# Minibinder variants against a bacterial DUF4287 domain-containing protein

Target sequence: MTTQPMTGNPASPAPKGPASYFPSIEKTYGQPIEHWIGLVREQHAAGTVRHGELVAWLKTEHGLGHGHANAVVAHTLGLIKAEA

Starting minibinder sequence: SALYEDVRELIEDAIKDTKDPEFREVLEDILEEVEEHRGDKNLRRVLRRILDEKRPRLRKIAARLAEKGEEDAVAFIFALFIFFGIEIEAEEED

The two are predicted to dock like this:
Amino acid sequence: MTTQPMTGNPASPAPKGPASYFPSIEKTYGQPIEHWIGLVREQHAAGTVRHGELVAWLKTEHGLGHGHANAVVAHTLGLIKAEA
Amino acid sequence: SALYEDVRELIEDAIKDTKDPEFREVLEDILEEVEEHRGDKNLRRVLRRILDEKRPRLRKIAARLAEKGEEDAVAFIFALFIFFGIEIEAEEED
């Protein structure tokens, strides 16, 4: 069964991708998602490029929960890889 | 090796964080597979397959956790899918 998002009112299944968790990150930490993505990009540019190191950095320096930190890092590394 | 270390660490930390027994059980199963395939040069492909096989169960767990307001755990589940490049949108089974 396939549901097309463009065919009508999106009273469709639960949100997918970033829409599933970015709002909770913004609500929990009081900053737009671009803030967190930007911090990860800066750390990556400074030489911290491993997923686990970036996650630990977010958790330690900014107090993100484990799941939220992993989601921000995974998303941001995916963006960086796509841009290369 | 860097992949193995990253995956092991992120799974172990999630196991420590969760209070949901079904989620812990799935994570422990994944961790066992990670350990079993340590040193496998196709580790990413193997783990992608394992996670894709567990995707229907993980999506049901995520929906249940979301209903309970456990937003961090939900974010972790989606982070796993992103990390391994697994399609999040497929709802092939309920």

All structures and changes in binding described here were computed, and none was measured.

## Variant 1: D6A+L10V

D6A+L10V sharply decreased predicted affinity relative to the starting design, which served as the first template. In binder helix 1, D6 had packed against target R50, formed a salt bridge with it and hydrogen-bonded to the backbone of G52. L10 had rested on target H51 and made a backbone hydrogen bond to H66. Alanine cannot supply the charge, and valine has less reach than leucine. The variant could not be placed reliably on the target, and the two effects could not be separated.

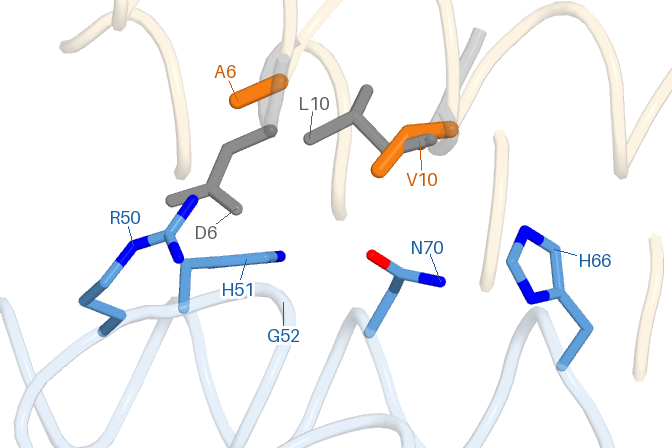
D6A and L10V near target R50, H51, G52, H66 and N70, with old side chains gray, new ones orange and target residues blue. Here and below, any dashes link polar atoms that lie close in one sampled model; the text counts only contacts that most of the models share.

## Variant 2: D72Y+E89Q

The predicted effect of D72Y+E89Q was strongly negative, and no dependable binding mode emerged. D72, in binder helix 4, had sat against target G65 and G67 and hydrogen-bonded to the backbone of G67 and H68. A small carboxylate suits exposed backbone amides at the start of a helix, where a tyrosine ring would fit poorly. E89 had no lasting target contact, making D72Y the likelier cause.

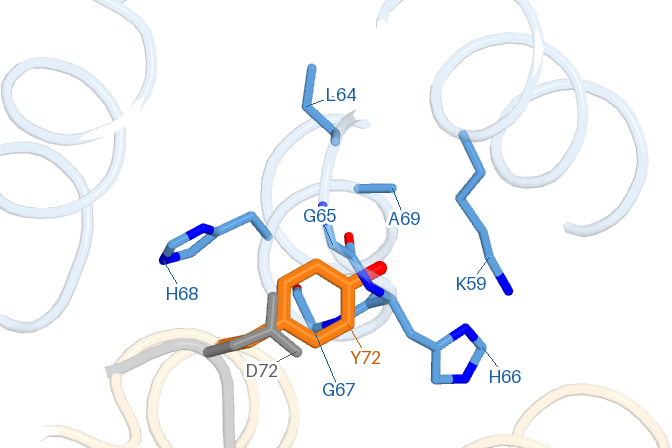
D72Y laid onto the template's pose, beside target residues K59 and L64 through A69.

## Variant 3: E71I+E89W

E71I+E89W was predicted to diminish binding. In binder helix 4, I71 kept the contact E71 had made with target S24 and added H68, while W89 grazed target K16 and G17. The added contacts did not explain the decline, although exchanging two acids for hydrophobic groups may have been unfavorable near these polar residues.

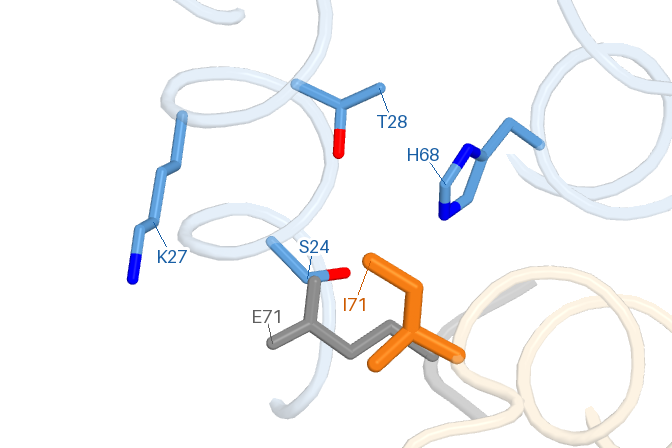
E71I with target S24, K27, T28 and H68.

## Variant 4: D72N+A75L+I88N

By the model, D72N+A75L+I88N was far less likely to bind, and its position on the target was uncertain. All three changes lay in binder helix 4. Asparagine removed the charge with which D72 had met the target backbone at G67 and H68. A75 had nestled against target Y21, G67 and H68, probably leaving little room for leucine. I88 had made no consistent contact. Either of the first two changes could have accounted for the loss.

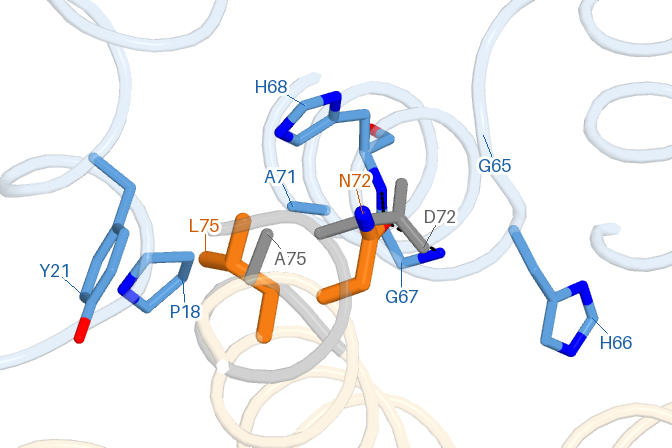
D72N and A75L with target P18, Y21, G65 through H68, and A71.

## Variant 5: D6S

D6S alone was expected to reduce affinity. Binder S6 kept none of the aspartate's contacts with target R50 and G52, and new packing between binder D72 and target H68 did not compensate. Serine is polar but short and neutral, so the result suggested that this position needed a carboxylate within reach of the arginine.

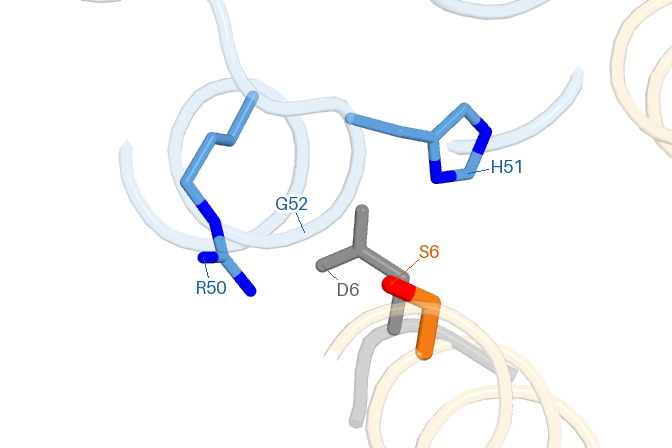
D6S with target R50, H51 and G52.

## Variant 6: E5K+E89V

Predicted affinity was essentially unchanged by E5K+E89V, and the template was retained. Position 5 in binder helix 1 only brushed target R50, whether it held glutamate or lysine. V89 gained packing against target K16 without evident benefit. Both positions appeared to be peripheral.

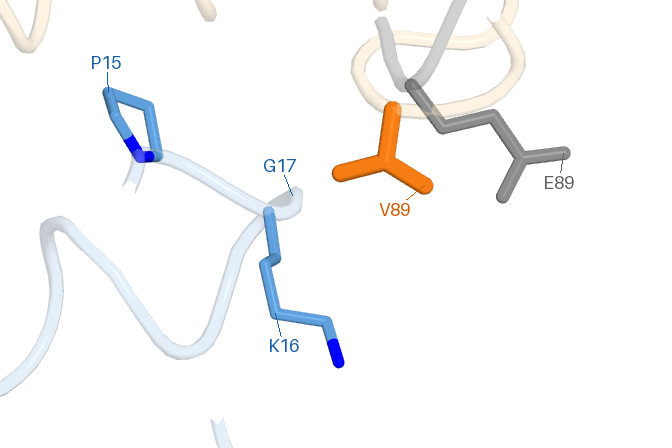
E89V with target P15, K16 and G17.

## Variant 7: F76G+G85K

F76G+G85K was predicted to boost binding and became the template. In binder helix 4, F76 had packed against target H66, G67 and N70, whereas G76 made only faint contact with G67. Position 85 had no persistent target contact before or after.

The binder shifted on the target, bringing its D17 against target H66, its I86 against target G78 and its E87 into a salt bridge with target K81. Removing the ring may have let the helix settle differently, while lysine, which favors helices more than glycine does, may have steadied it. Neither change was tested alone.

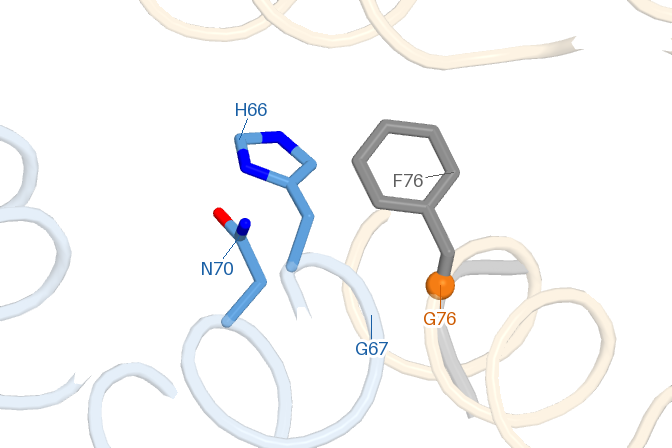
F76G with target H66, G67 and N70.

## Variant 8: A62K

A62K caused a large decrease in predicted affinity and left the complex without a reliable arrangement. A62 lay in binder helix 3 and had no regular contact with the target, so interface contacts offered no explanation. A long, charged side chain might have disturbed the packing of the binder's own helices.

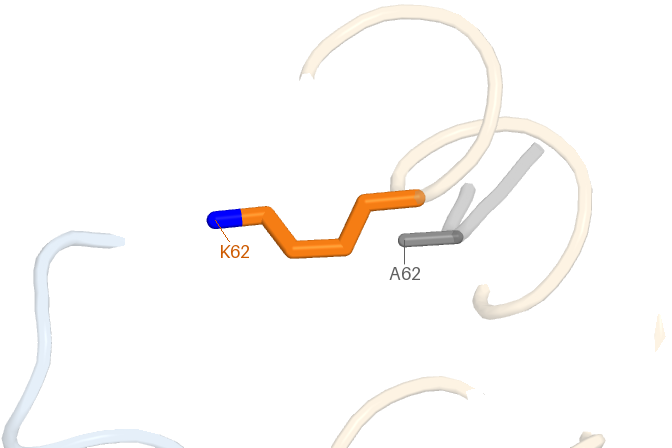
A62K, with no target residue close enough to be drawn.

## Variant 9: F78M

The predicted effect of F78M was negative. F78 in binder helix 4 had packed against target S20 and Y21, and methionine kept only Y21. In this template, a flexible chain may have covered that patch less well than the flat ring.

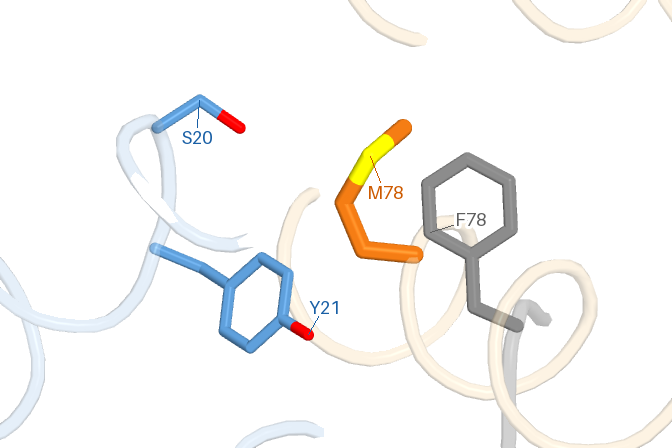
F78M with target S20 and Y21.

## Variant 10: F78H+A79E

F78H+A79E was expected to reduce affinity greatly, and the model found no convincing placement. Histidine put a smaller, more polar ring where binder F78 had met target S20 and Y21. Binder A79 had lain directly against target N70 and A71, where glutamate would probably be crowded and its charge partly buried. That was a plausible cause, though it was not isolated.

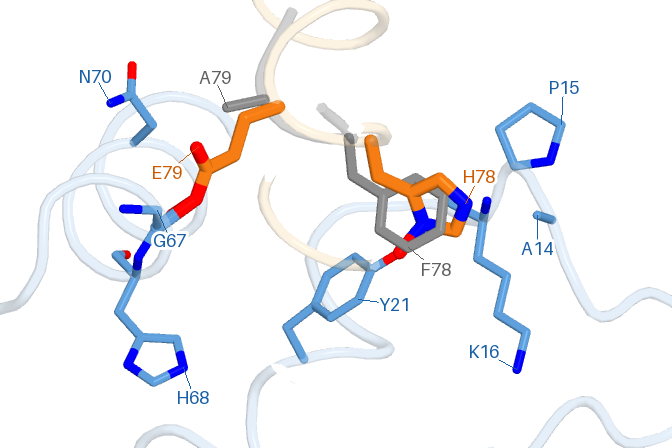
F78H and A79E with target A14, P15, K16, Y21, G67, H68 and N70.

## Variant 11: D6W+A75H+F83D

With D6W+A75H+F83D, the binder was much less likely to bind, by the model, and its orientation was unresolved. Three contacts were altered at once. Tryptophan removed the acid that had paired with target R50, histidine added bulk where binder A75 had met target H68, and aspartate replaced the F83 ring that had rested on target H51. Any of these could have contributed.

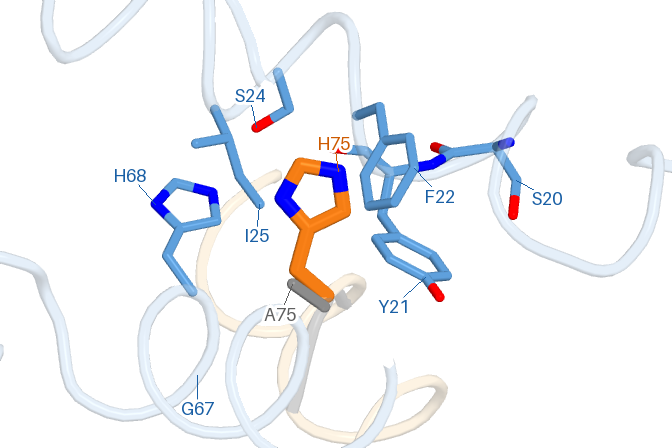
A75H laid onto the template's pose, with target S20, Y21, F22, S24, I25, G67 and H68.

## Variant 12: L10Q+D17E+F78L

Predicted affinity fell steeply with L10Q+D17E+F78L, which gave no trustworthy complex. In the template, binder L10 had lightly touched target H51 and N70, D17 had packed against H66, and F78 had covered S20 and Y21. The changes made position 10 polar, lengthened the acid at 17 and removed the ring at 78. Their individual shares were unknown.

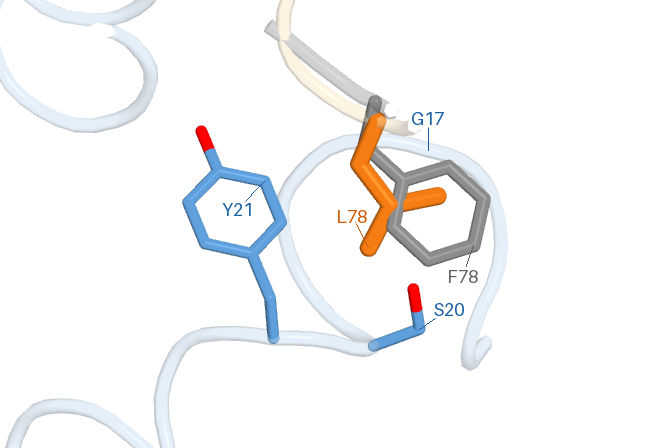
F78L with target G17, S20 and Y21.

## Variant 13: I86V

I86V was expected to enhance affinity and was carried forward in the template. Both isoleucine and valine at this position in binder helix 4 packed against target G78, so the contacts did not reveal the reason. Because glycine leaves the target helix's backbone exposed, a side chain one carbon smaller may have allowed a closer fit.

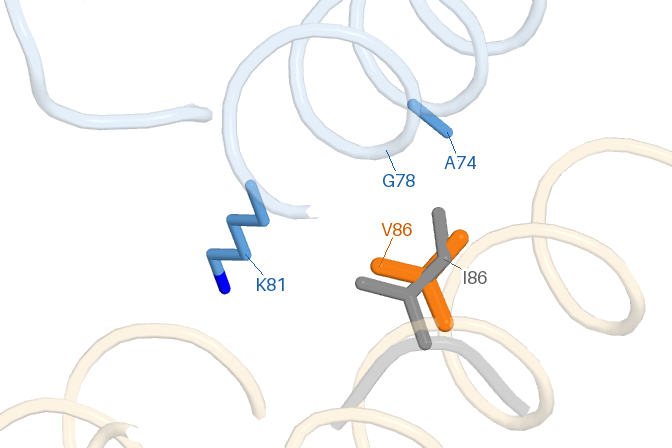
I86V with target A74, G78 and K81.

## Variant 14: F78E+A79G+I82V

F78E+A79G+I82V increased predicted affinity, and all three changes entered the template. Each trimmed the face of binder helix 4. E78 kept target Y21 but lost S20, G79 only skimmed target N70, A71 and A74, and V82 kept target A74 but lost Y21. Elsewhere, binder G76 gained a backbone hydrogen bond to target N70 and binder V86 reached target K81, while binder L10 lost its packing against target H51.

Smaller side chains may have let the helices approach closely enough for the new hydrogen bond, though no single change could be credited. The S20 contact, also lost with F78M, was evidently dispensable in this combination.

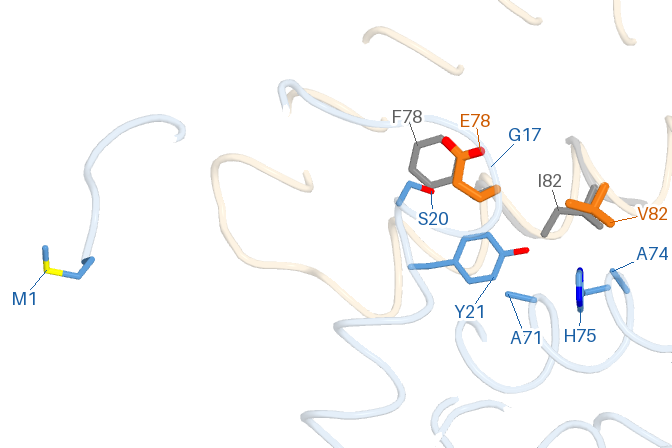
F78E and I82V with target M1, G17, S20, Y21, A71, A74 and H75.

## Variant 15: D6F

D6F was predicted to diminish binding severely, with no well-defined docking position. Binder D6 had still formed its salt bridge with target R50, which phenylalanine could not replace. The decline was larger than with serine in an earlier template, perhaps because the ring added crowding to the loss of charge.

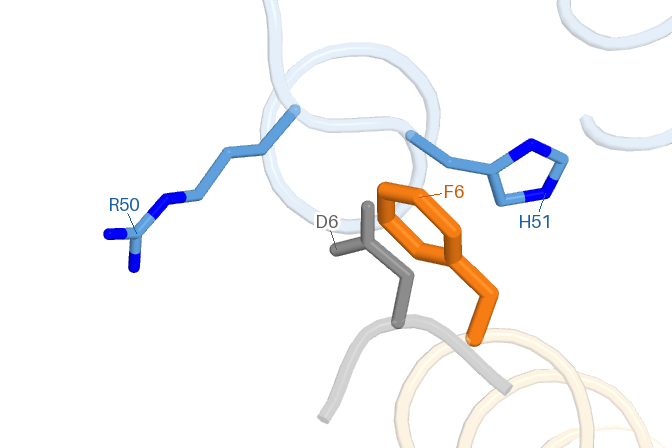
D6F with target R50 and H51.

## Variant 16: L10S

L10S had a strongly negative predicted effect. Leucine and serine both made only marginal contact with target H51 and N70, but the hydrogen bond from binder G76 to N70 disappeared. Leucine may therefore have acted indirectly, supporting the packing that positioned helices 1 and 4. This would also fit the declines in the variants containing valine or glutamine here.

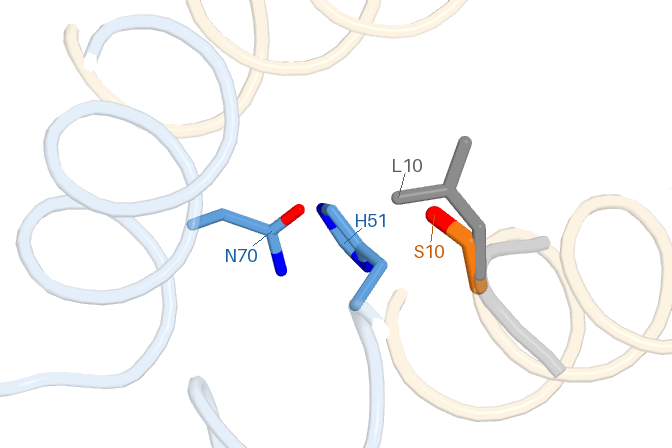
L10S with target H51 and N70.

## Variant 17: E9L+A66E

E9L+A66E decreased predicted affinity. In the template, E9 in binder helix 1 had formed a salt bridge with target R50 alongside D6, and L9 exchanged it for packing against target G52. Position 66 in binder helix 3 stayed clear of the target. The lost charge pair was the simplest explanation, although an effect of A66E on the fold remained possible.

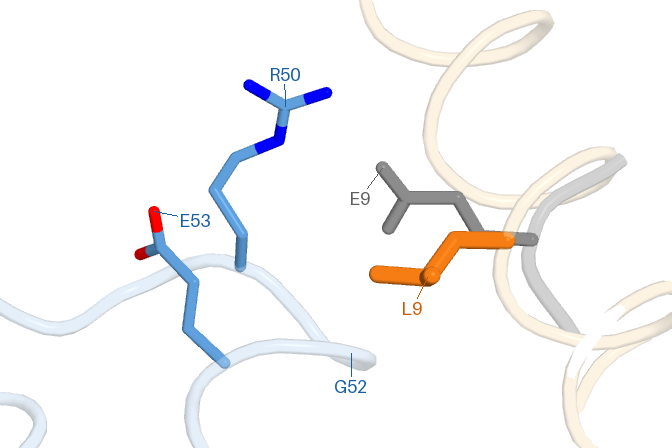
E9L with target R50, G52 and E53.

## Variant 18: D17A

D17A made no appreciable difference to predicted binding and was not adopted. Alanine in binder helix 1 packed against target H66 as aspartate had, suggesting that this contact did not depend on the carboxylate.

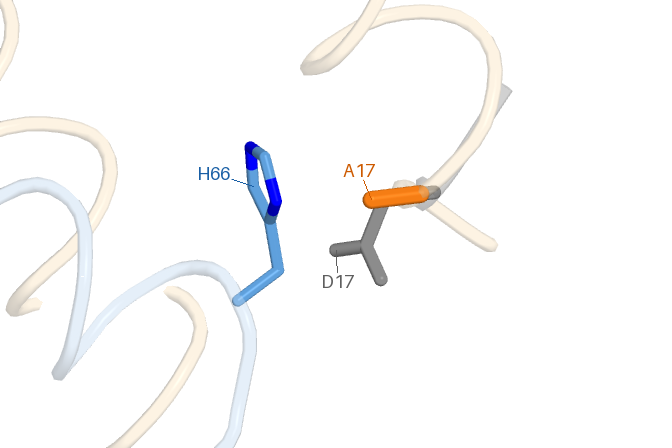
D17A with target H66.

## Variant 19: L10S+D29S+V74A

L10S+D29S+V74A was far less likely to bind, by the model. Binder S10 again just grazed target H51 and N70, and the hydrogen bond between binder G76 and N70 was again lost. Binder positions 29 (helix 2) and 74 (helix 4) had no sustained target contact in either form, and renewed packing of binder V82 against target Y21 brought no rescue. L10S alone had been enough for a large decline.

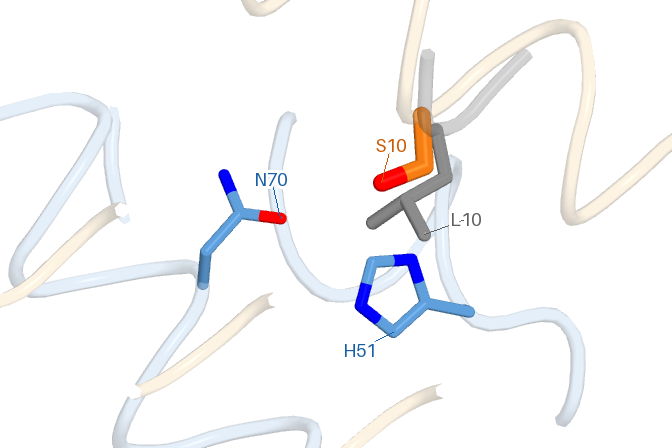
L10S with target H51 and N70, in the variant also carrying D29S and V74A.

## Resulting design

The best design was variant 14, which carried F76G+F78E+A79G+I82V+G85K+I86V, all in helix 4. It had a confidently modelled interface and much higher predicted affinity than the starting design.

Its sequence: SALYEDVRELIEDAIKDTKDPEFREVLEDILEEVEEHRGDKNLRRVLRRILDEKRPRLRKIAARLAEKGEEDAVAGIEGLFVFFKVEIEAEEED

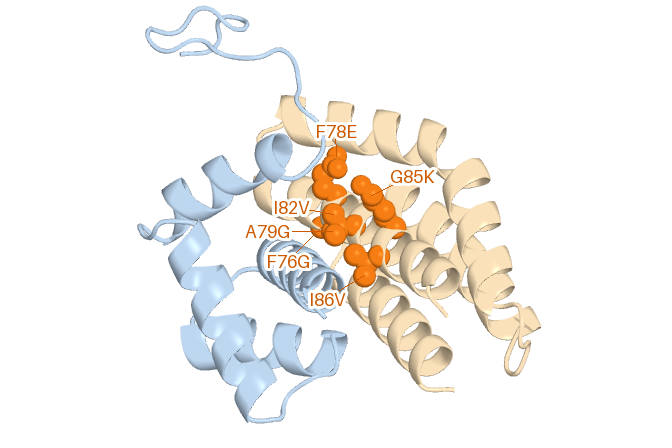
The final complex, with the target pale blue, the binder pale orange and side chains that differ from the start as orange spheres.

## What the predictions favored

The predictions favored acidic binder residues at three sites: D6 and E9 paired with target R50, D72 hydrogen-bonded to the target backbone at G67 and H68, and E87 paired with target K81. Support was strongest for D6, where every variant lacking the acid lost predicted affinity. D72 and E9 were changed only in combinations, and E87 was never varied.

Along binder helix 4, the model preferred small side chains facing the target helix that runs from H66 to K81. The best arrangement had A75 against target Y21 and H68, glycines at 76 and 79 beside target N70, and valines at 82 and 86 against target A74 and G78. Larger binder residues flanked this strip, with E71 on target S24, E78 on Y21 and F83 on H51. Binder L10 and A62 appeared worth keeping despite little or no target contact, whereas position 17 tolerated alanine.

The changes to avoid, by these predictions, were removing the acids at R50, making binder position 10 small or polar, and putting lysine at 62. Variants that added bulk at 72, 75 or 79 also fared poorly, and extra hydrophobic contacts at the rim brought no predicted gain.